The site on NrdH-redoxin from Virgibacillus is built largely from loops, where backbone amides and carbonyls lie among nonpolar side chains and a few charged ones. A binder has to cover the nonpolar surface while repaying each buried polar group for the water it loses. Here a 90-residue minibinder takes on that problem. All structures and binding effects are model predictions, and experiments might show something different.

Target sequence: MTRQKVVIYTSDNCSACKKVVERMNTWGVDYIEKNISNNGSYLKDLQDKGIFGTPATFVDDYSVLGFQESKLKYELSMIDSQDYFRNYYEEYDS

Starting binder: GMKKIKKVAKLVVKQIFEALGLPEDEEEKFVKKVLKAIKKIDDEKKAYNELISQITKFLKKKKLLKKEVKKDGSWETLEVEDTSFMIKLN

Predicted complex (target, then binder):
Amino acid sequence: MTRQKVVIYTSDNCSACKKVVERMNTWGVDYIEKNISNNGSYLKDLQDKGIFGTPATFVDDYSVLGFQESKLKYELSMIDSQDYFRNYYEEYDS
Amino acid sequence: GMKKIKKVAKLVVKQIFEALGLPEDEEEKFVKKVLKAIKKIDDEKKAYNELISQITKFLKKKKLLKKEVKKDGSWETLEVEDTSFMIKLN
Repeated sequence: MTRQKVVIYTSDNCSACKKVVERMNTWGVDYIEKNISNNGSYLKDLQDKGIFGTPATFVDDYSVLGFQESKLKYELSMIDSQDYFRNYYEEYDS
Repeated sequence: GMKKIKKVAKLVVKQIFEALGLPEDEEEKFVKKVLKAIKKIDDEKKAYNELISQITKFLKKKKLLKKEVKKDGSWETLEVEDTSFMIKLN
């Protein structure tokens, strides 16, 4: 019986990576961190998935590139799709 | 080979444009420019360096590049908004 599997690919000197990790810690989310700066196999793994940036957060098979707090919350089931899309600045709801 | 770098160029440009919220038609124009520049190059490592150079120049011109770290032309980190992009030749 397993909760969502969360993997965060990070790199050295990456301020957005620190933001994602800090948010995951604040939210109490268990995750595996794979730092690509000191392990070339992690870099190859990420690029084989067609992703060329960090932080790259995988929630099961769904990926979030960069620090995107609302998208992370959505993929983590912390907010539903109505809230996620409604919060895209209500001005889009013309 | 060169088939791989064309694929990498398209994916990296797409990911950068998505991170910046830039228009799809501008993305297509930039991809064409990058591919034309790479097409002239017969060395894979030089072609990757050209890809990085084209992206770096584009980001600098738009004042969207926050930080650039380059190591021996092997790979580079380009910070754009809340994403750090890495283009590395294996």

At the outset, the binder's first helix lies against target Phe52 and Leu65, while its third strand makes backbone hydrogen bonds to target Phe52 and Thr54. Each candidate is compared with the parent sequence, the best design so far, and its replacements carry forward only if it improves on that parent. Replacements are always in the binder.

The first candidate combines Met86Ile and Ile87Glu in the third strand. Met86 rests against target Ser11, Ile36 and Thr54, with backbone hydrogen bonds to Gln47 and Phe52, while Ile87 grazes target Gln47. Predicted binding is much weaker. No reliable complex emerges, so the new contacts are unknown. A carboxylate in place of a nonpolar strand residue may unsettle the sheet, though the two changes cannot be separated.

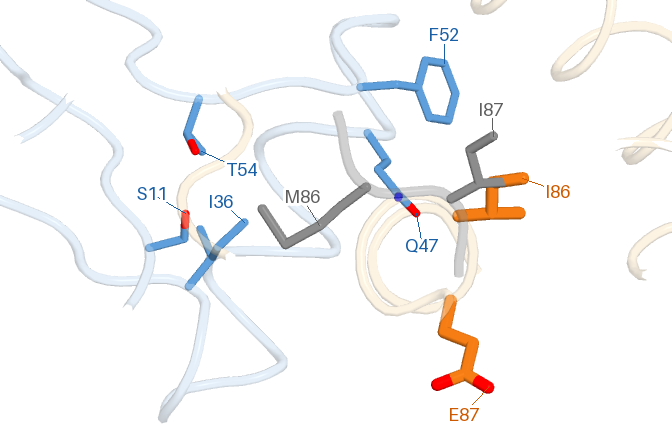
Met86Ile and Ile87Glu, laid onto the parent pose near target Ile36, Gln47 and Phe52, with old side chains gray, new ones orange and target residues blue. Dashes in these pictures mark polar contacts in a single prediction; the text goes by what most predictions agree on, which may be fewer bonds.

Glu79Ala and Met86Val shorten two side chains. Glu79, in the second strand, only brushes target Asn13, and Met86 spans target Ser11, Ile36 and Thr54. Predicted binding is essentially unchanged. Ala79 has no lasting contact, while Val86 keeps target Ile36 and the backbone bonds. Methionine's full reach therefore seems dispensable.

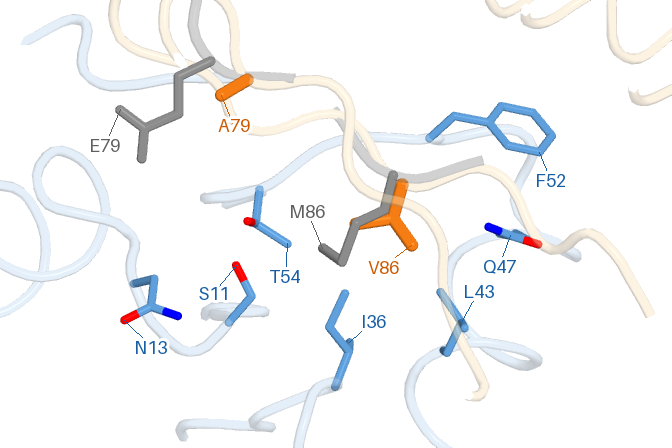
Met86Val and Glu79Ala with target Asn13, Ile36, Phe52 and Thr54.

Next, Leu11Ile accompanies Met86Lys. Leu11, in the first helix, leans on target Phe52, and Met86 lies by target Ile36. The pair is computed to be unfavorable, and the binder finds no dependable placement. Isoleucine branches closer to the backbone than leucine and may fit the helix less well, while lysine brings charge to a partly nonpolar patch. Either could contribute.

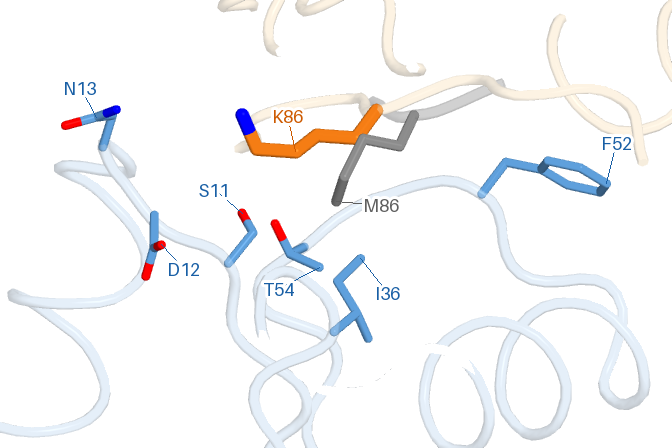
Met86Lys near target Ser11, Asp12, Ile36 and Thr54.

Another candidate carries Leu11Met, Thr83Val and Met86Arg. Leu11 touches target Phe52, Thr83 in the third strand covers target Leu65 and Gly66, and Met86 meets target Ile36. Predicted binding is weaker. The arrangement is again too uncertain to read, leaving open whether flexible methionine, the lost hydroxyl or bulky, charged arginine is responsible.

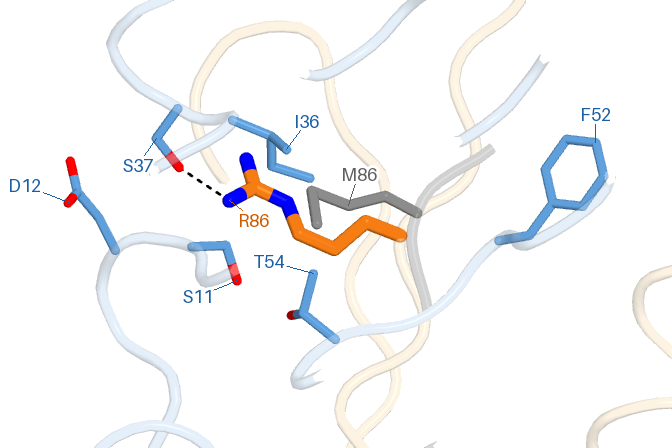
Met86Arg near target Ser11, Asp12, Ile36 and Thr54.

Val12Thr with Met86Lys adds polarity where helix residue Val12 meets target Phe52 and where Met86 meets target Ile36. Predicted binding stays about level. The binder repositions: Thr12 only skims target Phe52, while Lys86 hydrogen-bonds to the backbone of target Asp12, lies against Cys14 and takes over the backbone pairing with Thr54 from binder Ser84. Lysine can apparently be accommodated through a rearrangement whose gains and losses roughly cancel.

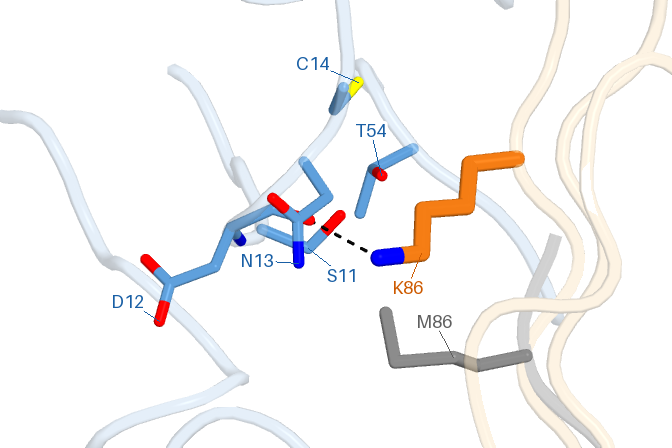
Met86Lys near target Asp12, Cys14 and Thr54, with the old binder laid onto the new pose.

Ala19Val and Ser84Met enlarge two small residues. Ala19, in the first helix, has no persistent partner, and Ser84, in the third strand, pairs with target Thr54 through its backbone. Predicted binding is stronger, and this becomes the parent sequence. Val19 reaches target Leu65, while Met84 keeps the backbone bond and adds contact with target Cys14. Binder Asp82 also moves from target Phe67 toward Ser15 and Ala16. Burying more nonpolar surface is the likely benefit, though neither replacement can be credited alone.

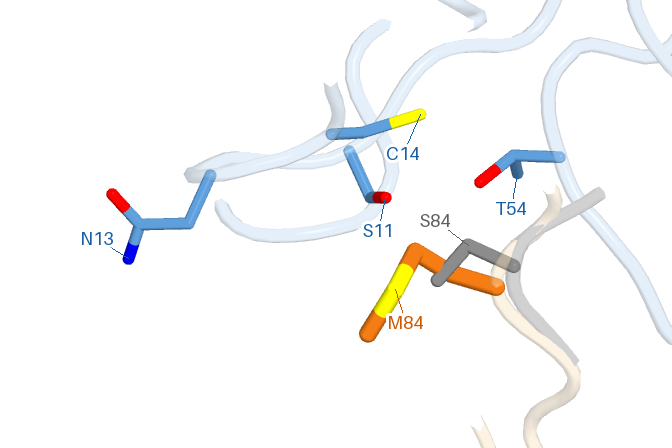
Ser84Met beside target Asn13, Cys14 and Thr54.

Leu11Gln and Gln15Phe rearrange the polarity of the first helix. In this parent, Leu11 contacts target Gly50 and Phe52, while Gln15 hydrogen-bonds to the backbone of both and touches target Ile51 and Leu65. The combination is computed to be strongly unfavorable. Gln11 stays on target Phe52 and Phe15 spreads across Ile51, Phe52, Gly53 and Leu65, but binder Val8 loses its contact with Phe52. A phenyl ring cannot supply glutamine's hydrogen bonds, so the covered loop backbone may be left unsatisfied.

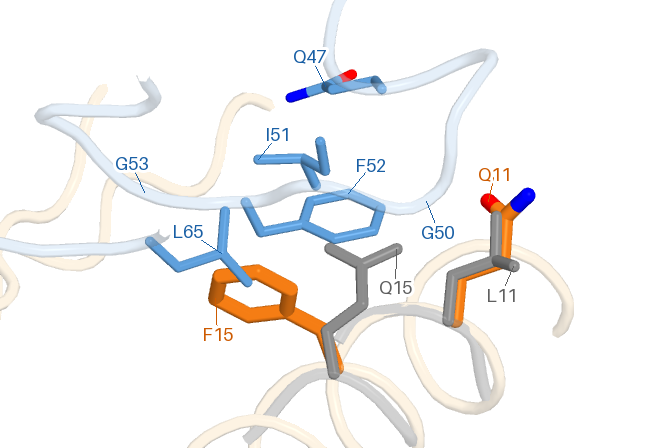
Gln15Phe and Leu11Gln by target Gly50, Ile51, Phe52 and Leu65, with the old binder laid onto the new pose.

The following candidate joins Glu18Asp to Phe85Lys. Glu18, in the first helix, hydrogen-bonds to target Gln68 and forms a salt bridge with Lys71. Phe85, in the third strand, sits against target Phe52, Gly53 and Leu65. Predicted binding is far weaker. The binder docks differently, with Asp18 retaining only the salt bridge and Lys85 ending up at target Leu43. Exchanging a ring for a charge on that nonpolar surface plausibly drives the move.

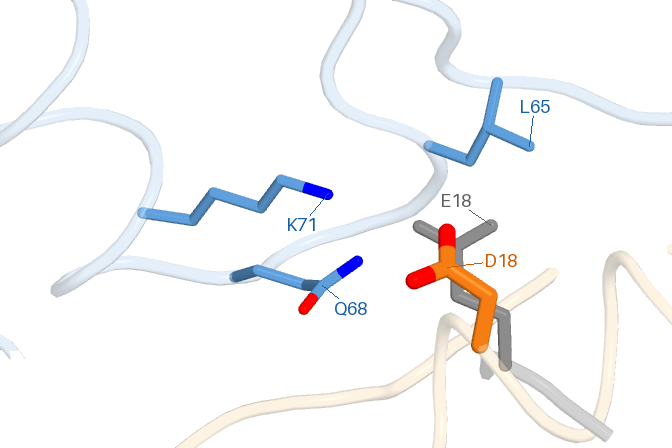
Glu18Asp with target Leu65, Gln68 and Lys71.

Phe85Ile, Met86Tyr and Lys88Leu all alter the third strand. Phe85 covers target Phe52, Gly53 and Leu65, Met86 touches target Ile36 and Thr54, and Lys88 grazes target Gln47. Together they are computed to be unfavorable. Tyr86 gains a hydrogen bond to target Ser11 and contact with Leu43 and Gly53, but Ile85 hardly reaches the target and Leu88 remains marginal. The extra contacts at 86 may not make up for losing the ring at 85.

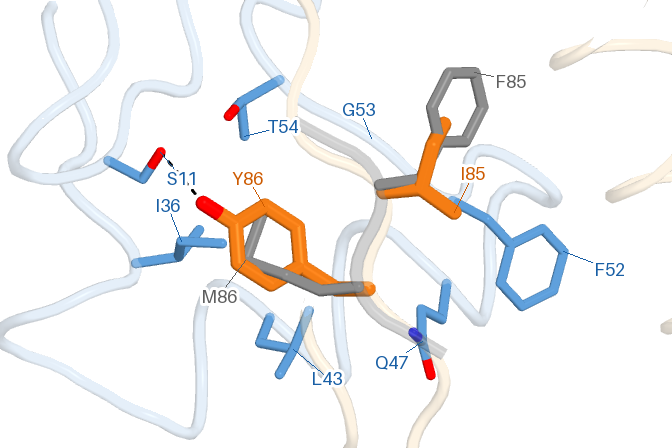
Met86Tyr and Phe85Ile near target Ser11, Ile36, Phe52 and Gly53.

Leu11Phe and Glu18Ala change the helix where Leu11 meets target Gly50 and Phe52 and where Glu18 engages target Gln68 and Lys71. This candidate's predicted binding is weaker. Phe11 reaches the same partners as leucine, Ala18 reaches none, and binder Phe85 slips off target Phe52 and Gly53. The larger ring may disturb nearby packing, and the missing carboxylate may add to the cost.

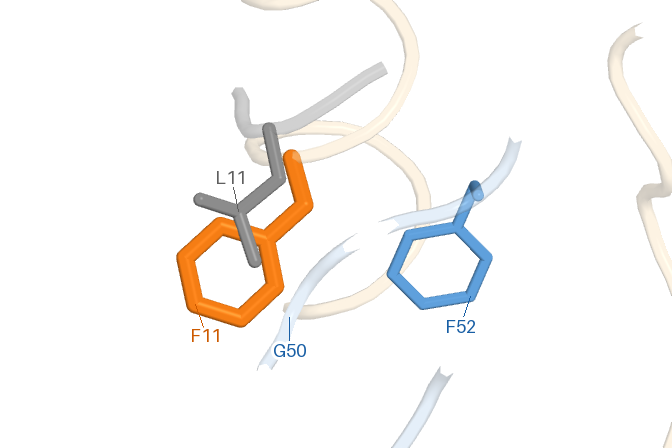
Leu11Phe against target Gly50 and Phe52.

Glu28Lys, Met86Ile and Lys88Pro come next. Glu28, in the second helix, makes no regular target contact, Met86 touches target Ile36 and Thr54, and Lys88 skims target Gln47. The set is computed to be favorable and becomes the parent sequence. Lys28 stays clear of the target, Ile86 meets target Ile36 and Leu43 with its backbone bonds intact, and Pro88 settles against target Phe52 as binder Phe85 leaves it. Proline may help by offering a rigid nonpolar surface to that ring. Isoleucine is evidently tolerated at 86 here, which casts suspicion on Ile87Glu in the first candidate.

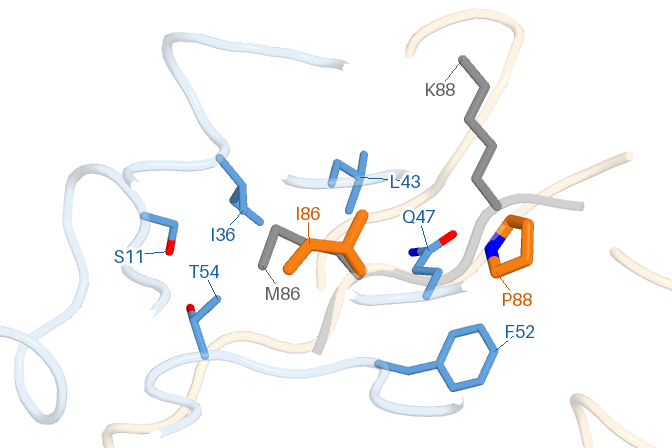
Met86Ile and Lys88Pro with target Ile36, Leu43, Gln47 and Phe52.

Gln15Met and Asp82Leu replace polar groups with nonpolar ones. Gln15 hydrogen-bonds to the backbone of target Gly50 and Phe52, while loop residue Asp82 lies by target Ser15 and Ala16 and forms a salt bridge with Lys19. Predicted binding becomes much weaker. The complex cannot be modelled with confidence, but neither new side chain could reproduce those polar interactions, which probably help position the binder.

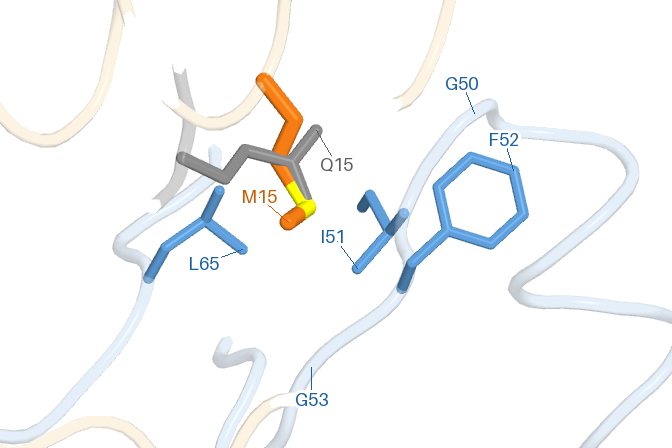
Gln15Met near target Gly50, Ile51, Phe52 and Leu65.

Trp75Tyr and Phe85Tyr exchange aromatic residues. Trp75, in the second strand, touches target Leu43, and Phe85 rests on target Gly53 and Leu65. Predicted binding is stronger, making this the parent sequence. Tyr75 keeps target Leu43, while Tyr85 makes only glancing contact. Elsewhere, binder Glu79 gains hydrogen bonds to target Ser15, and binder Glu81 forms a salt bridge with target Lys19. The tyrosines' own contacts do not explain the gain, which may come indirectly from these polar interactions.

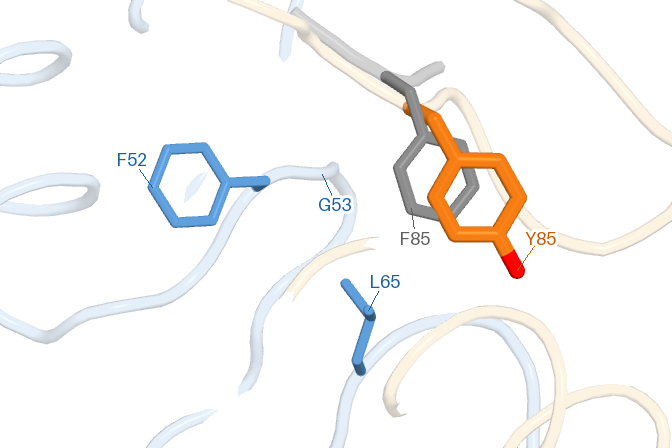
Phe85Tyr beside target Phe52, Gly53 and Leu65.

Glu18Asp is then paired with Thr83Phe. Glu18 bridges to target Lys71, and Thr83 fits against target Leu65 and Gly66. The result is computed to be highly unfavorable. Asp18 preserves the salt bridge, but Phe83 only brushes target Ala16, Pro55 and Gly66, and binder Ile86 loses its backbone bond to target Gln47. The ring may be too large to let the strand lie close.

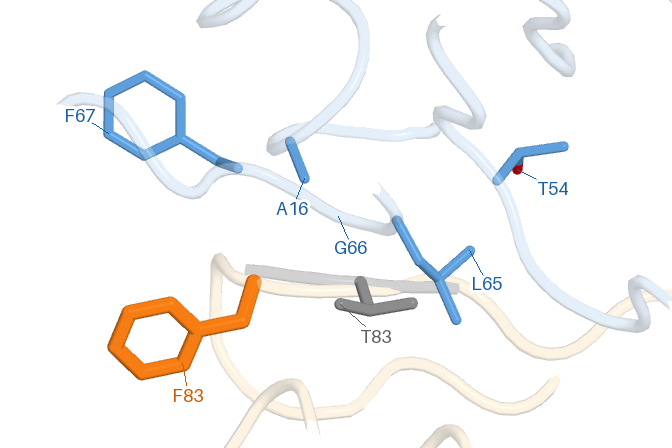
Thr83Phe among target Ala16, Thr54, Leu65, Gly66 and Phe67.

Glu81Asp and Leu89Ile are conservative replacements in loops. Glu81 pairs with target Lys19, and Leu89 has no sustained contact. Predicted binding is far weaker. Ile89 reaches target Phe52, but the binder slides: Asp81 and Asp82 both lack salt bridges to target Lys19, Glu79 loses the backbone of target Ser15, and Tyr75 leaves target Leu43. The shorter acid may fall short of the lysine, or the new isoleucine contact may draw the binder out of position.

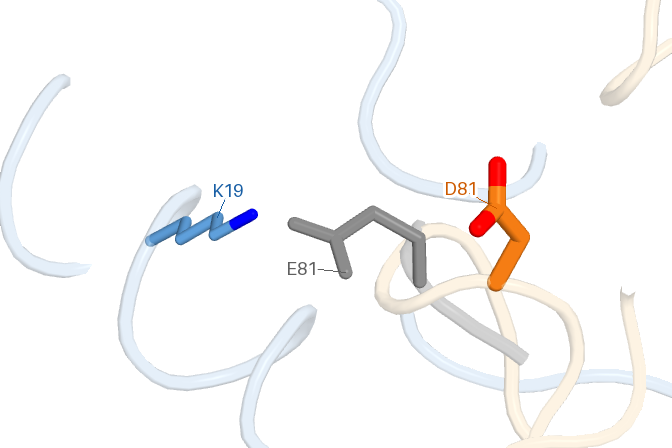
Glu81Asp with target Lys19.

Glu18Asp also appears with Asn49Leu. Glu18 holds its salt bridge to target Lys71, while Asn49, in the third helix, has no consistent target partner. Predicted binding hardly changes. Neither new residue engages the target, so this salt bridge seems expendable. The large predicted losses in earlier Glu18Asp candidates thus more likely reflect Phe85Lys and Thr83Phe.

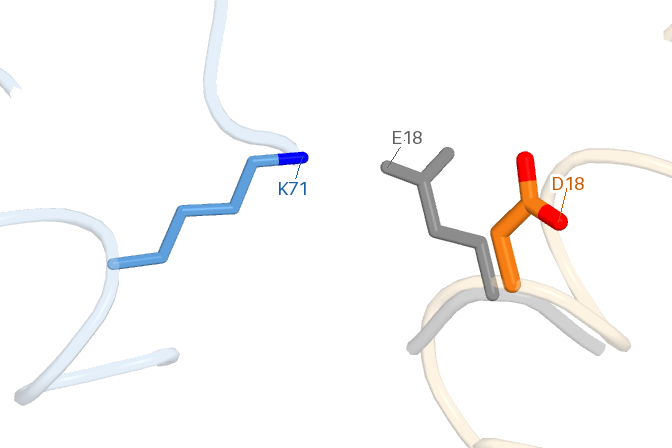
Glu18Asp with target Lys71.

The best design carries Ala19Val, Glu28Lys, Trp75Tyr, Ser84Met, Phe85Tyr, Met86Ile and Lys88Pro. Its interface is modelled with confidence, and its predicted binding is much stronger than that of the starting binder.

Final binder: GMKKIKKVAKLVVKQIFEVLGLPEDEEKKFVKKVLKAIKKIDDEKKAYNELISQITKFLKKKKLLKKEVKKDGSYETLEVEDTMYIIPLN

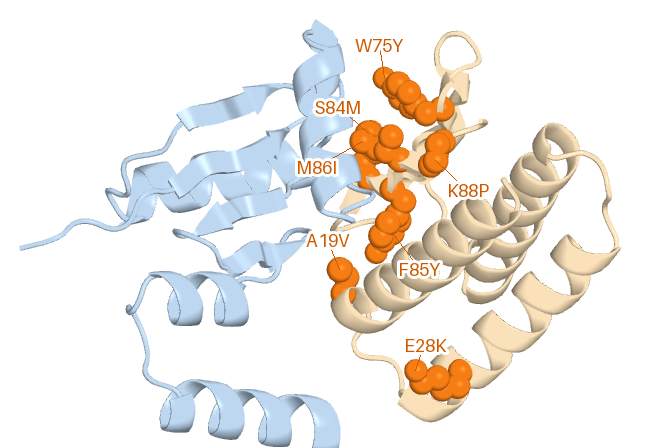
The final complex, with the target pale blue, the binder pale orange and side chains that differ from the start as orange spheres.

For this target, the predictions favor a nonpolar cradle around its Phe52, supplied by binder Val8, Leu11, Val12 and Pro88, next to a Gln15 that hydrogen-bonds to the loop backbone. Binder Val19 and a compact Thr83 cover target Leu65, Met84 meets target Cys14, and an aromatic residue at 75 meets target Leu43. The third strand should keep its backbone bonds to target Gln47, Phe52 and Thr54, with an aromatic residue at 85 and a moderately sized nonpolar one at 86 against target Ile36. Binder Glu79, Glu81 and Asp82 suit target Ser15 and Lys19, whereas the salt bridge from binder Glu18 to target Lys71 looks secondary.

Since every candidate combines replacements, these preferences are inferences. The predictions argue against replacing binder Leu11, making 15 or 82 nonpolar, adding bulk at 83, placing charge at 85 or 87, and shortening Glu81.